# Antibody variants against the competence-specific genes regulator from Gammaproteobacteria

Target sequence: MSDFSDFLREQFSHLGDVSVRRMFGGAGLFCDGLMFALVADEVVYLKVDDHNRAAFEEKELEPFVYQRKAQPVTLSYHRAPEEIFDDPDAARYWGRLALDAAVRGRKT

Starting antibody Fv, numbered sequentially along each chain: VH: EVQLVESGGGLVQPGRSLRLSCTASGFTLKDDAMDWVRQAPGKGLEWVAEIQNEAKNYHTEYAESVKGRFTISRDDSKSIVYLQMNSLRTEDTALYYCTRFAIGDDSDRGPIFDIVWGKGTTVTVSS VL: DIQMTQSPSSVSASVGDRVTITCRASQSISNELNWYQQKPGKAPKLLIYKASNLKSGVPSRFSGSGSGTDFTLTISSLQPEDFASYFCQQEYSAVSTFGGGTKVEME

Structure prediction before any mutation:
Amino acid sequence: MSDFSDFLREQFSHLGDVSVRRMFGGAGLFCDGLMFALVADEVVYLKVDDHNRAAFEEKELEPFVYQRKAQPVTLSYHRAPEEIFDDPDAARYWGRLALDAAVRGRKT
Amino acid sequence: EVQLVESGGGLVQPGRSLRLSCTASGFTLKDDAMDWVRQAPGKGLEWVAEIQNEAKNYHTEYAESVKGRFTISRDDSKSIVYLQMNSLRTEDTALYYCTRFAIGDDSDRGPIFDIVWGKGTTVTVSS
Amino acid sequence: DIQMTQSPSSVSASVGDRVTITCRASQSISNELNWYQQKPGKAPKLLIYKASNLKSGVPSRFSGSGSGTDFTLTISSLQPEDFASYFCQQEYSAVSTFGGGTKVEME
């Protein structure tokens, strides 16, 4: 685990008990067993769904893209606004948006 | 459980046609790219064809050795992928596997990456 | 098409040995290489994707490395269940290709 992952755990601690797991060549951030953020190359991506997508698109926050056979595969995680790193109110707002999307997407 | 079951193989004469089916269960086919890979008796693996998902407009690609003779297609509502093989040659003799490329999101586990193989169906092209 | 040259074609080894298998691509494929294990009469199983990422459930004695044109699969301490054939596959181009395979057999 990197110092960056430890920092992010603290930044999102208001959501509850945040854990970090290695995955996908980077790390995932989980709360209550639900993944709400993906970290790759020290870039944070937050879970997006149809309900919260407009907030991310308004700020032009791009999705995480995985390449296969020179073709993009877009995942439902979009880049977090940089303000989450030094503004606790921003971390709370955007973290809640992401976790709520993860809750809505939970498989039954 | 995720399963891919191929069918439609058999013994055919050169120049004839055969249609293979790959029936998918335990997952939603529509989100995945699907491929055919073959293995001649005692030989290595040879990729044959791929069909992309709906988001990629069902784009297809073929190995040069089969281009113009084979056609890959899919029916997502039935969870079936097909390989139509025309103008068969003795060098097409092989065990044909269907494979699933899966990448997607899961709120419980995050992104999923996997390549799943079926059990294969044997095609023998012989006079 | 991108040619994948896999070596050796076979290796005789004992339980506990370190086994190294290589694949060389005819052009750079970045890190877009998969490794598979195939036992007789069975379909291949994915071990490693994107050159170095271990698939969930695969034992940690398997590792992959490399980028560009040269790639390596290593089994750090061979187990009885590891006697099998191994294949690399590039997924860099739209036309995928496999290496010729490596049979790991009991000495």

All structures and outcomes here are computed predictions, and none has been checked by experiment.

## The heavy-chain loops and their neighbours

Design 1 carries heavy-chain D35->Y/G110->M, and predicted affinity falls sharply from that of its parent, the starting antibody. In the parent, heavy-chain D35 forms a salt bridge with target K69, while heavy-chain G110 grazes target M35 and Y77. The variant cannot be placed reliably on the target. Lost charge pairing or added bulk could be responsible, and neither swap can be singled out.

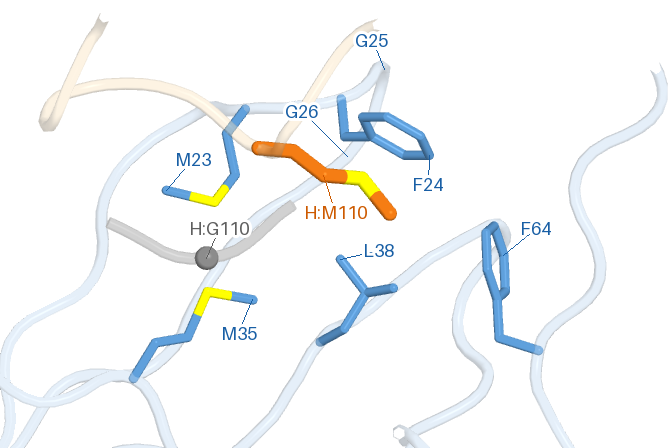
Heavy-chain G110->M overlaid on the parent's pose near target F24, M35 and L38, with the old side chain gray, the new one orange and target residues blue. Each close-up shows one of several predicted models, with close polar atoms joined by dashes; the text follows the consensus of the predictions, so the two can differ.

Design 2 combines heavy-chain A33->W with light-chain E91->R and is predicted to bind worse. Heavy-chain A33 only brushes target R68, but light-chain E91 forms a salt bridge with it, besides packing against target K69 and sharing a backbone hydrogen bond with that lysine. The variant's pose is uncertain, though an arginine facing these positive side chains would plausibly be repelled.

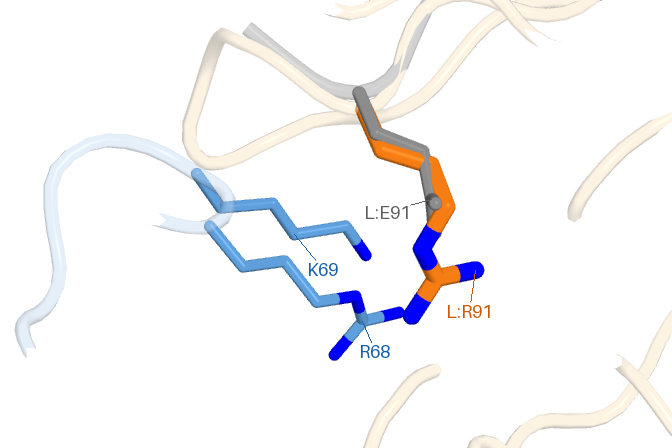
Light-chain E91->R overlaid on the parent's pose, beside target R68 and K69.

Design 3 makes the single swap heavy-chain G110->I, leaving predicted affinity about level. The isoleucine reaches target F30. However, heavy-chain S107 loses its hydrogen bonds to target M35 and A102, and heavy-chain P111 leaves target L75, so gains and losses may cancel.

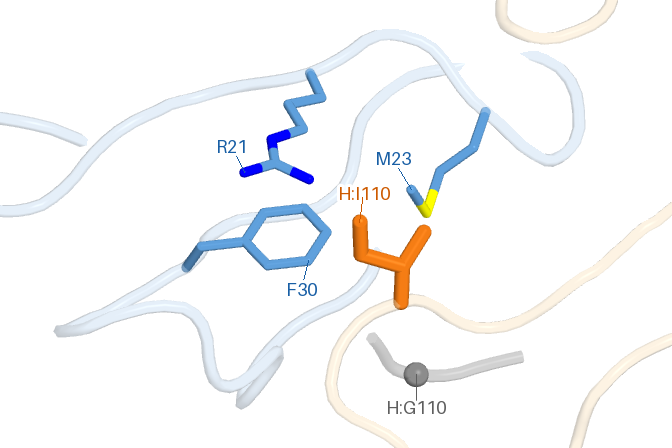
Heavy-chain G110->I near target R21, M23 and F30, with the parent overlaid on the variant's pose.

With heavy-chain G104->K/S107->G in design 4, predicted affinity rises. The lysine finds no lasting partner where glycine had skimmed target L75. The serine had hydrogen-bonded to the backbone of target M35, A102 and G105, whereas its replacement makes only glancing contacts. Elsewhere, heavy-chain D35 gains a salt bridge to target R68, and light-chain Y92 a backbone hydrogen bond to target A70. Altered loop flexibility may let the antibody settle differently, but the local contacts do not explain the gain. This design becomes the parent.

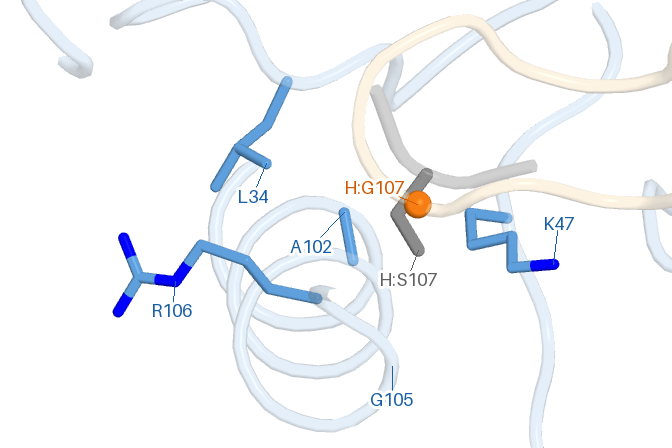
Heavy-chain S107->G near target L34, A102, G105 and R106.

## Around target Y66, R68 and K69

Design 5, heavy-chain D35->A with light-chain K50->D, is predicted to bind about as well as the parent. Alanine gives up the salt bridges to target R68 and K69. The new aspartate keeps the lysine's packing against target Y66 and adds a hydrogen bond to it. Either those bridges are dispensable or the new contacts offset their loss. Neither swap is kept.

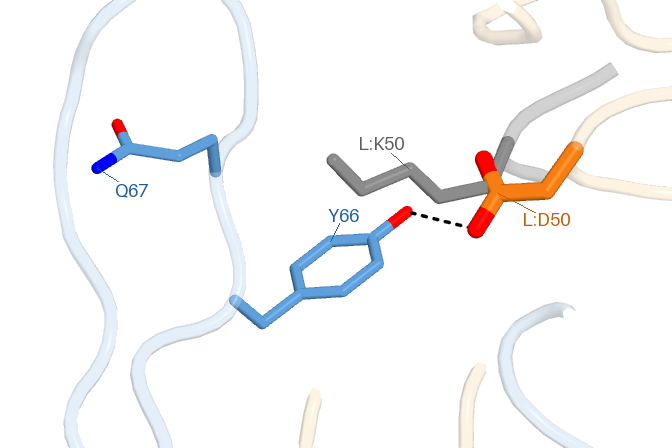
Light-chain K50->D beside target Y66 and Q67.

In design 6, light-chain E91->Y/S96->Q, predicted affinity decreases. Both original residues lie against target K69, and the glutamate also pairs with target R68. Removing that negative charge is a plausible cause, but there is no dependable pose to show what the replacements do.

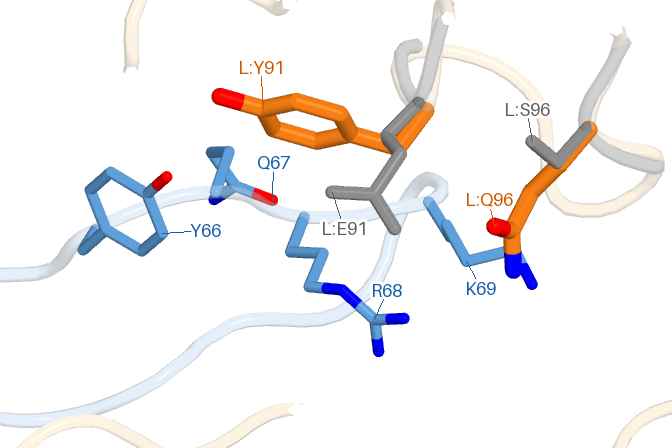
Light-chain E91->Y/S96->Q overlaid on the parent's pose, along target Y66 to K69.

Design 7 introduces heavy-chain E50->W, and predicted affinity holds steady. The glutamate's salt bridges to target R68 and K69 disappear. Tryptophan rests against target K69 and Q71, and heavy-chain Q52 gains a hydrogen bond to the latter. These contacts apparently substitute for charge pairing without improving on it, and the parent stays.

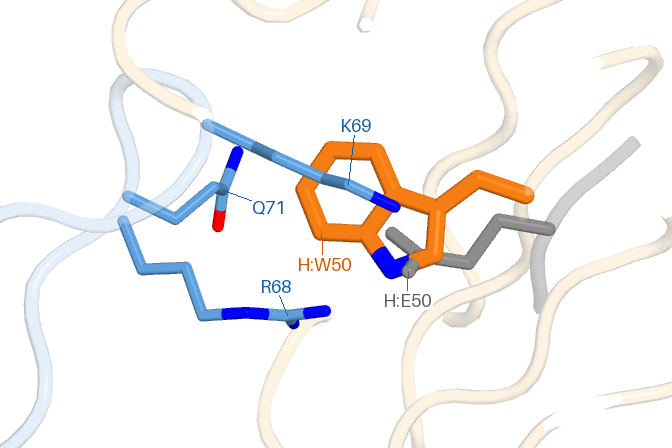
Heavy-chain E50->W beside target R68, K69 and Q71.

Design 8 pairs heavy-chain E50->W with light-chain S93->Y, again with essentially no change in predicted affinity. The tryptophan makes the same trade as before, and light-chain E91 picks up a salt bridge to target K69. The tyrosine merely skims target K69 and A70, making little use of its larger surface. Both swaps are set aside.

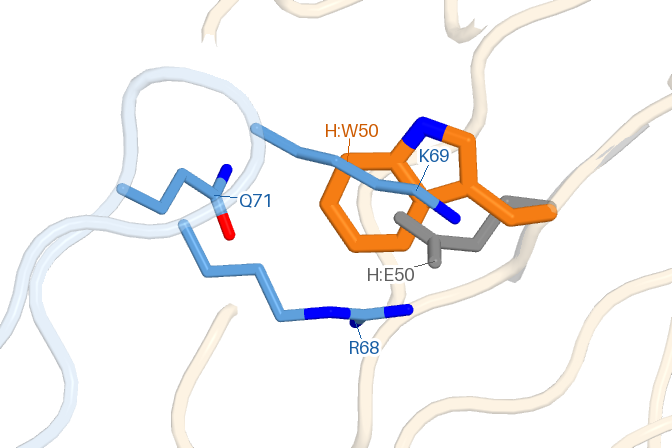
Heavy-chain E50->W in design 8, with target R68, K69 and Q71.

Design 9, heavy-chain E50->K/F101->V, is predicted to bind much worse. In the parent, the glutamate pairs with target R68 and K69, and the phenylalanine lies against that arginine. No trustworthy pose emerges for the variant. Since tryptophan can replace the glutamate, losing the acid seems an insufficient explanation. Repulsion of the new lysine, loss of the aromatic ring or both are more likely.

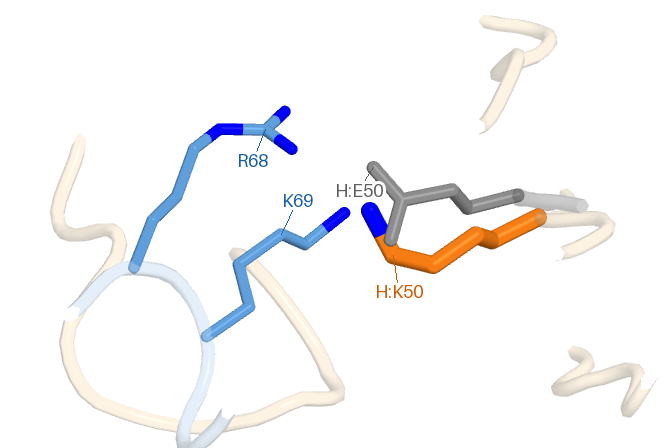
Heavy-chain E50->K overlaid on the parent's pose, beside target R68 and K69.

Light-chain E32->T/E91->Y gives design 10, whose predicted affinity falls. Threonine, like the glutamate it replaces, hardly engages target Q67. Tyrosine keeps the backbone hydrogen bond to target K69 and gains packing and a hydrogen bond with target Y66, but loses the salt bridge to target R68. Together with designs 2 and 6, this suggests that light-chain E91 matters, although it is never swapped alone.

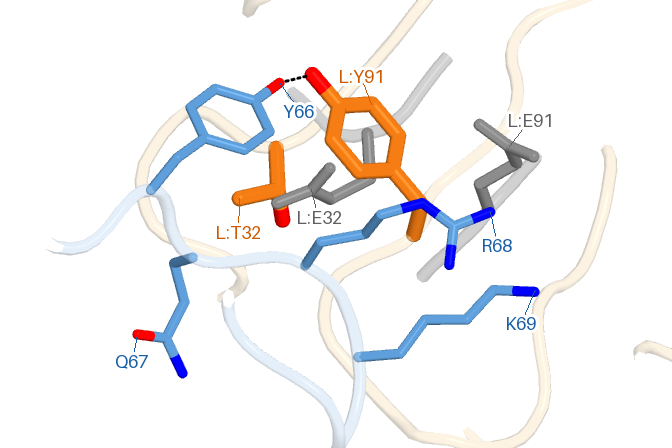
Light-chain E32->T/E91->Y along target Y66 to K69.

## CDR-H3 and the surface around target F24

Design 11 carries heavy-chain G110->S/P111->F and is predicted to bind worse. The parent's proline sits against target F24, M35, L75 and Y77, a largely hydrophobic patch. Phenylalanine keeps these contacts except for target M35, while serine just reaches target R21. The rigid ring may fit poorly, or the loop may be less able to accommodate serine than glycine.

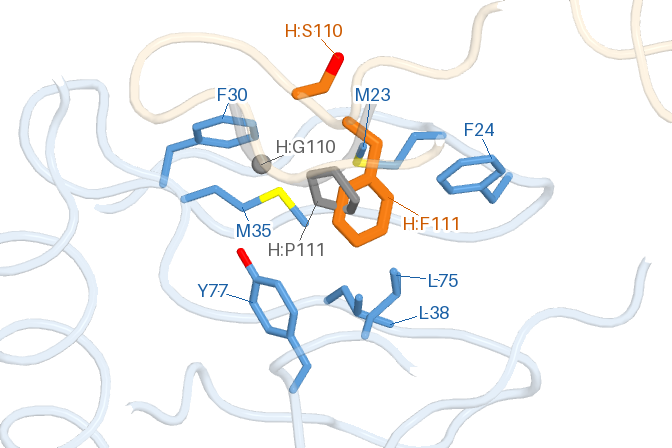
Heavy-chain G110->S/P111->F near target F24, M35, L75 and Y77.

For design 12, heavy-chain I112->W with light-chain K50->F, predicted affinity is roughly unchanged. Tryptophan grazes target F24 from a position that had no stable contact, and phenylalanine packs against target F24 as well as the lysine's partner, target Y66. Meanwhile, heavy-chain D35 loses its bridge to target R68 and heavy-chain F113 leaves target Y66. The added rings seem only to redistribute contacts, and they are not kept.

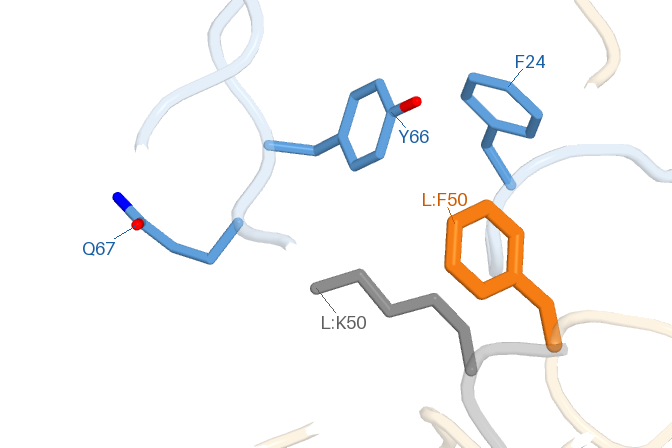
Light-chain K50->F near target F24, Y66 and Q67.

Design 13 makes the swaps heavy-chain D108->E/F113->L, and predicted affinity increases. The longer acid remains loosely in touch with the target around L34 and R106, while leucine preserves the packing against target Y66. Heavy-chain F101 now also meets target Y66, and heavy-chain Q52 meets target Q71, though hydrogen bonds to target S76 and A70 are lost. The smaller leucine may make room for its neighbours, but the gain belongs to the pair. This design becomes the parent.

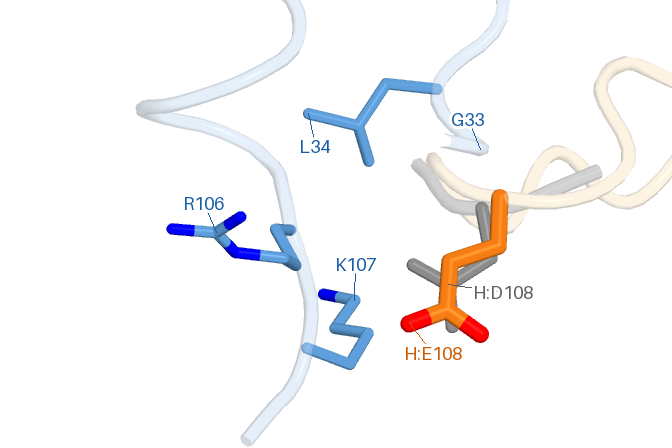
Heavy-chain D108->E near target G33, L34, R106 and K107.

With heavy-chain P111->A alone, design 14 is predicted to bind worse. Alanine retains contact with target F24 but loses the proline's packing against target M35, L75 and Y77. A methyl group appears too small to cover this patch.

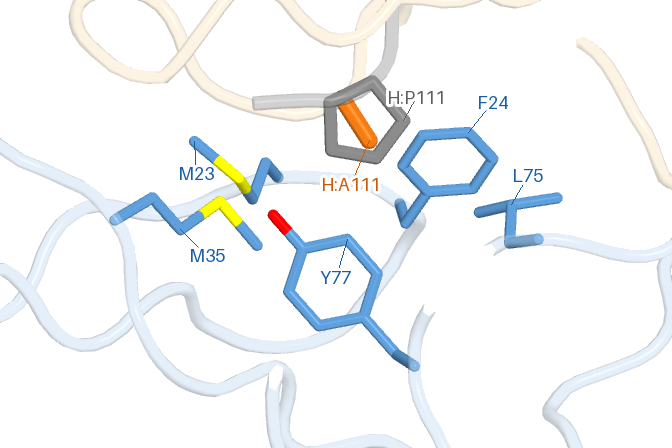
Heavy-chain P111->A near target F24, M35, L75 and Y77.

In design 15, heavy-chain F101->D/G110->I, predicted affinity falls steeply. The parent's phenylalanine packs against target Y66 and R68, whereas its glycine makes only faint contacts. The variant has no reliable pose. Because the isoleucine swap is tolerated in design 3, albeit on an earlier parent, suspicion falls on exchanging a broad ring for a small charged group.

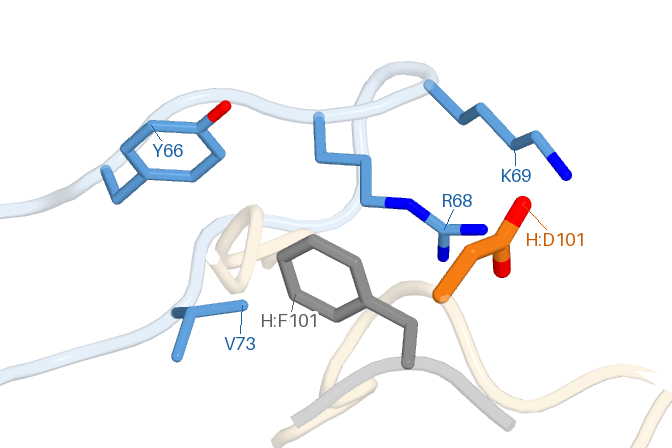
Heavy-chain F101->D overlaid on the parent's pose, near target Y66, R68 and V73.

Design 16, heavy-chain P111->L, is predicted to bind much better. Leucine keeps the proline's contacts with target F24, M35, L75 and Y77 and extends to target L38. Nearby, heavy-chain L113 gains packing against target F24, and the backbone of heavy-chain E108 hydrogen-bonds to target R21, although some packing elsewhere is lost. A flexible, branched side chain probably fills this patch better than alanine, proline or a flat phenyl ring. The swap is kept.

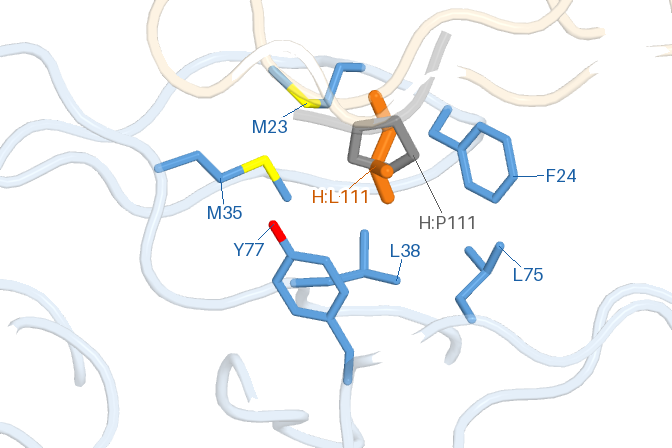
Heavy-chain P111->L near target F24, M35, L38, L75 and Y77.

## The whole interface

Design 16 is the best overall, carrying heavy-chain G104->K/S107->G/D108->E/P111->L/F113->L. Its interface is modelled with confidence, and its predicted affinity is far above that of the starting antibody.

Its sequence: VH: EVQLVESGGGLVQPGRSLRLSCTASGFTLKDDAMDWVRQAPGKGLEWVAEIQNEAKNYHTEYAESVKGRFTISRDDSKSIVYLQMNSLRTEDTALYYCTRFAIKDDGERGLILDIVWGKGTTVTVSS VL: DIQMTQSPSSVSASVGDRVTITCRASQSISNELNWYQQKPGKAPKLLIYKASNLKSGVPSRFSGSGSGTDFTLTISSLQPEDFASYFCQQEYSAVSTFGGGTKVEME

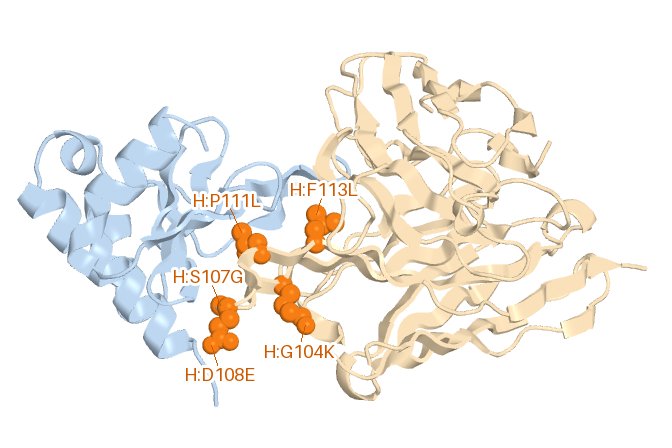
The whole complex, with the target pale blue, the antibody pale orange and side chains that differ from the start as orange spheres.

The predictions favor a binder that covers the hydrophobic patch of target F24, M35, L38, L75 and Y77. Leucine at heavy-chain 111 has the clearest support, since that swap is made alone. Heavy-chain I103 and L113 extend the nonpolar packing to target Y66, where aromatic heavy-chain F101 also meets target R68. Heavy-chain K104 with G107, and E108 with L113, are favored as pairs.

Opposite target R68 and K69, the predictions favor keeping acidic side chains, particularly light-chain E91. Heavy-chain D35 and E50 are more negotiable, as each can be lost in a design that gains other contacts. The swaps to avoid are those that shrink heavy-chain 111 and, on the less certain evidence of paired swaps, those that remove the ring of heavy-chain F101, put an aromatic ring at heavy-chain 35 or 111, or bring positive charge up against target R68 and K69.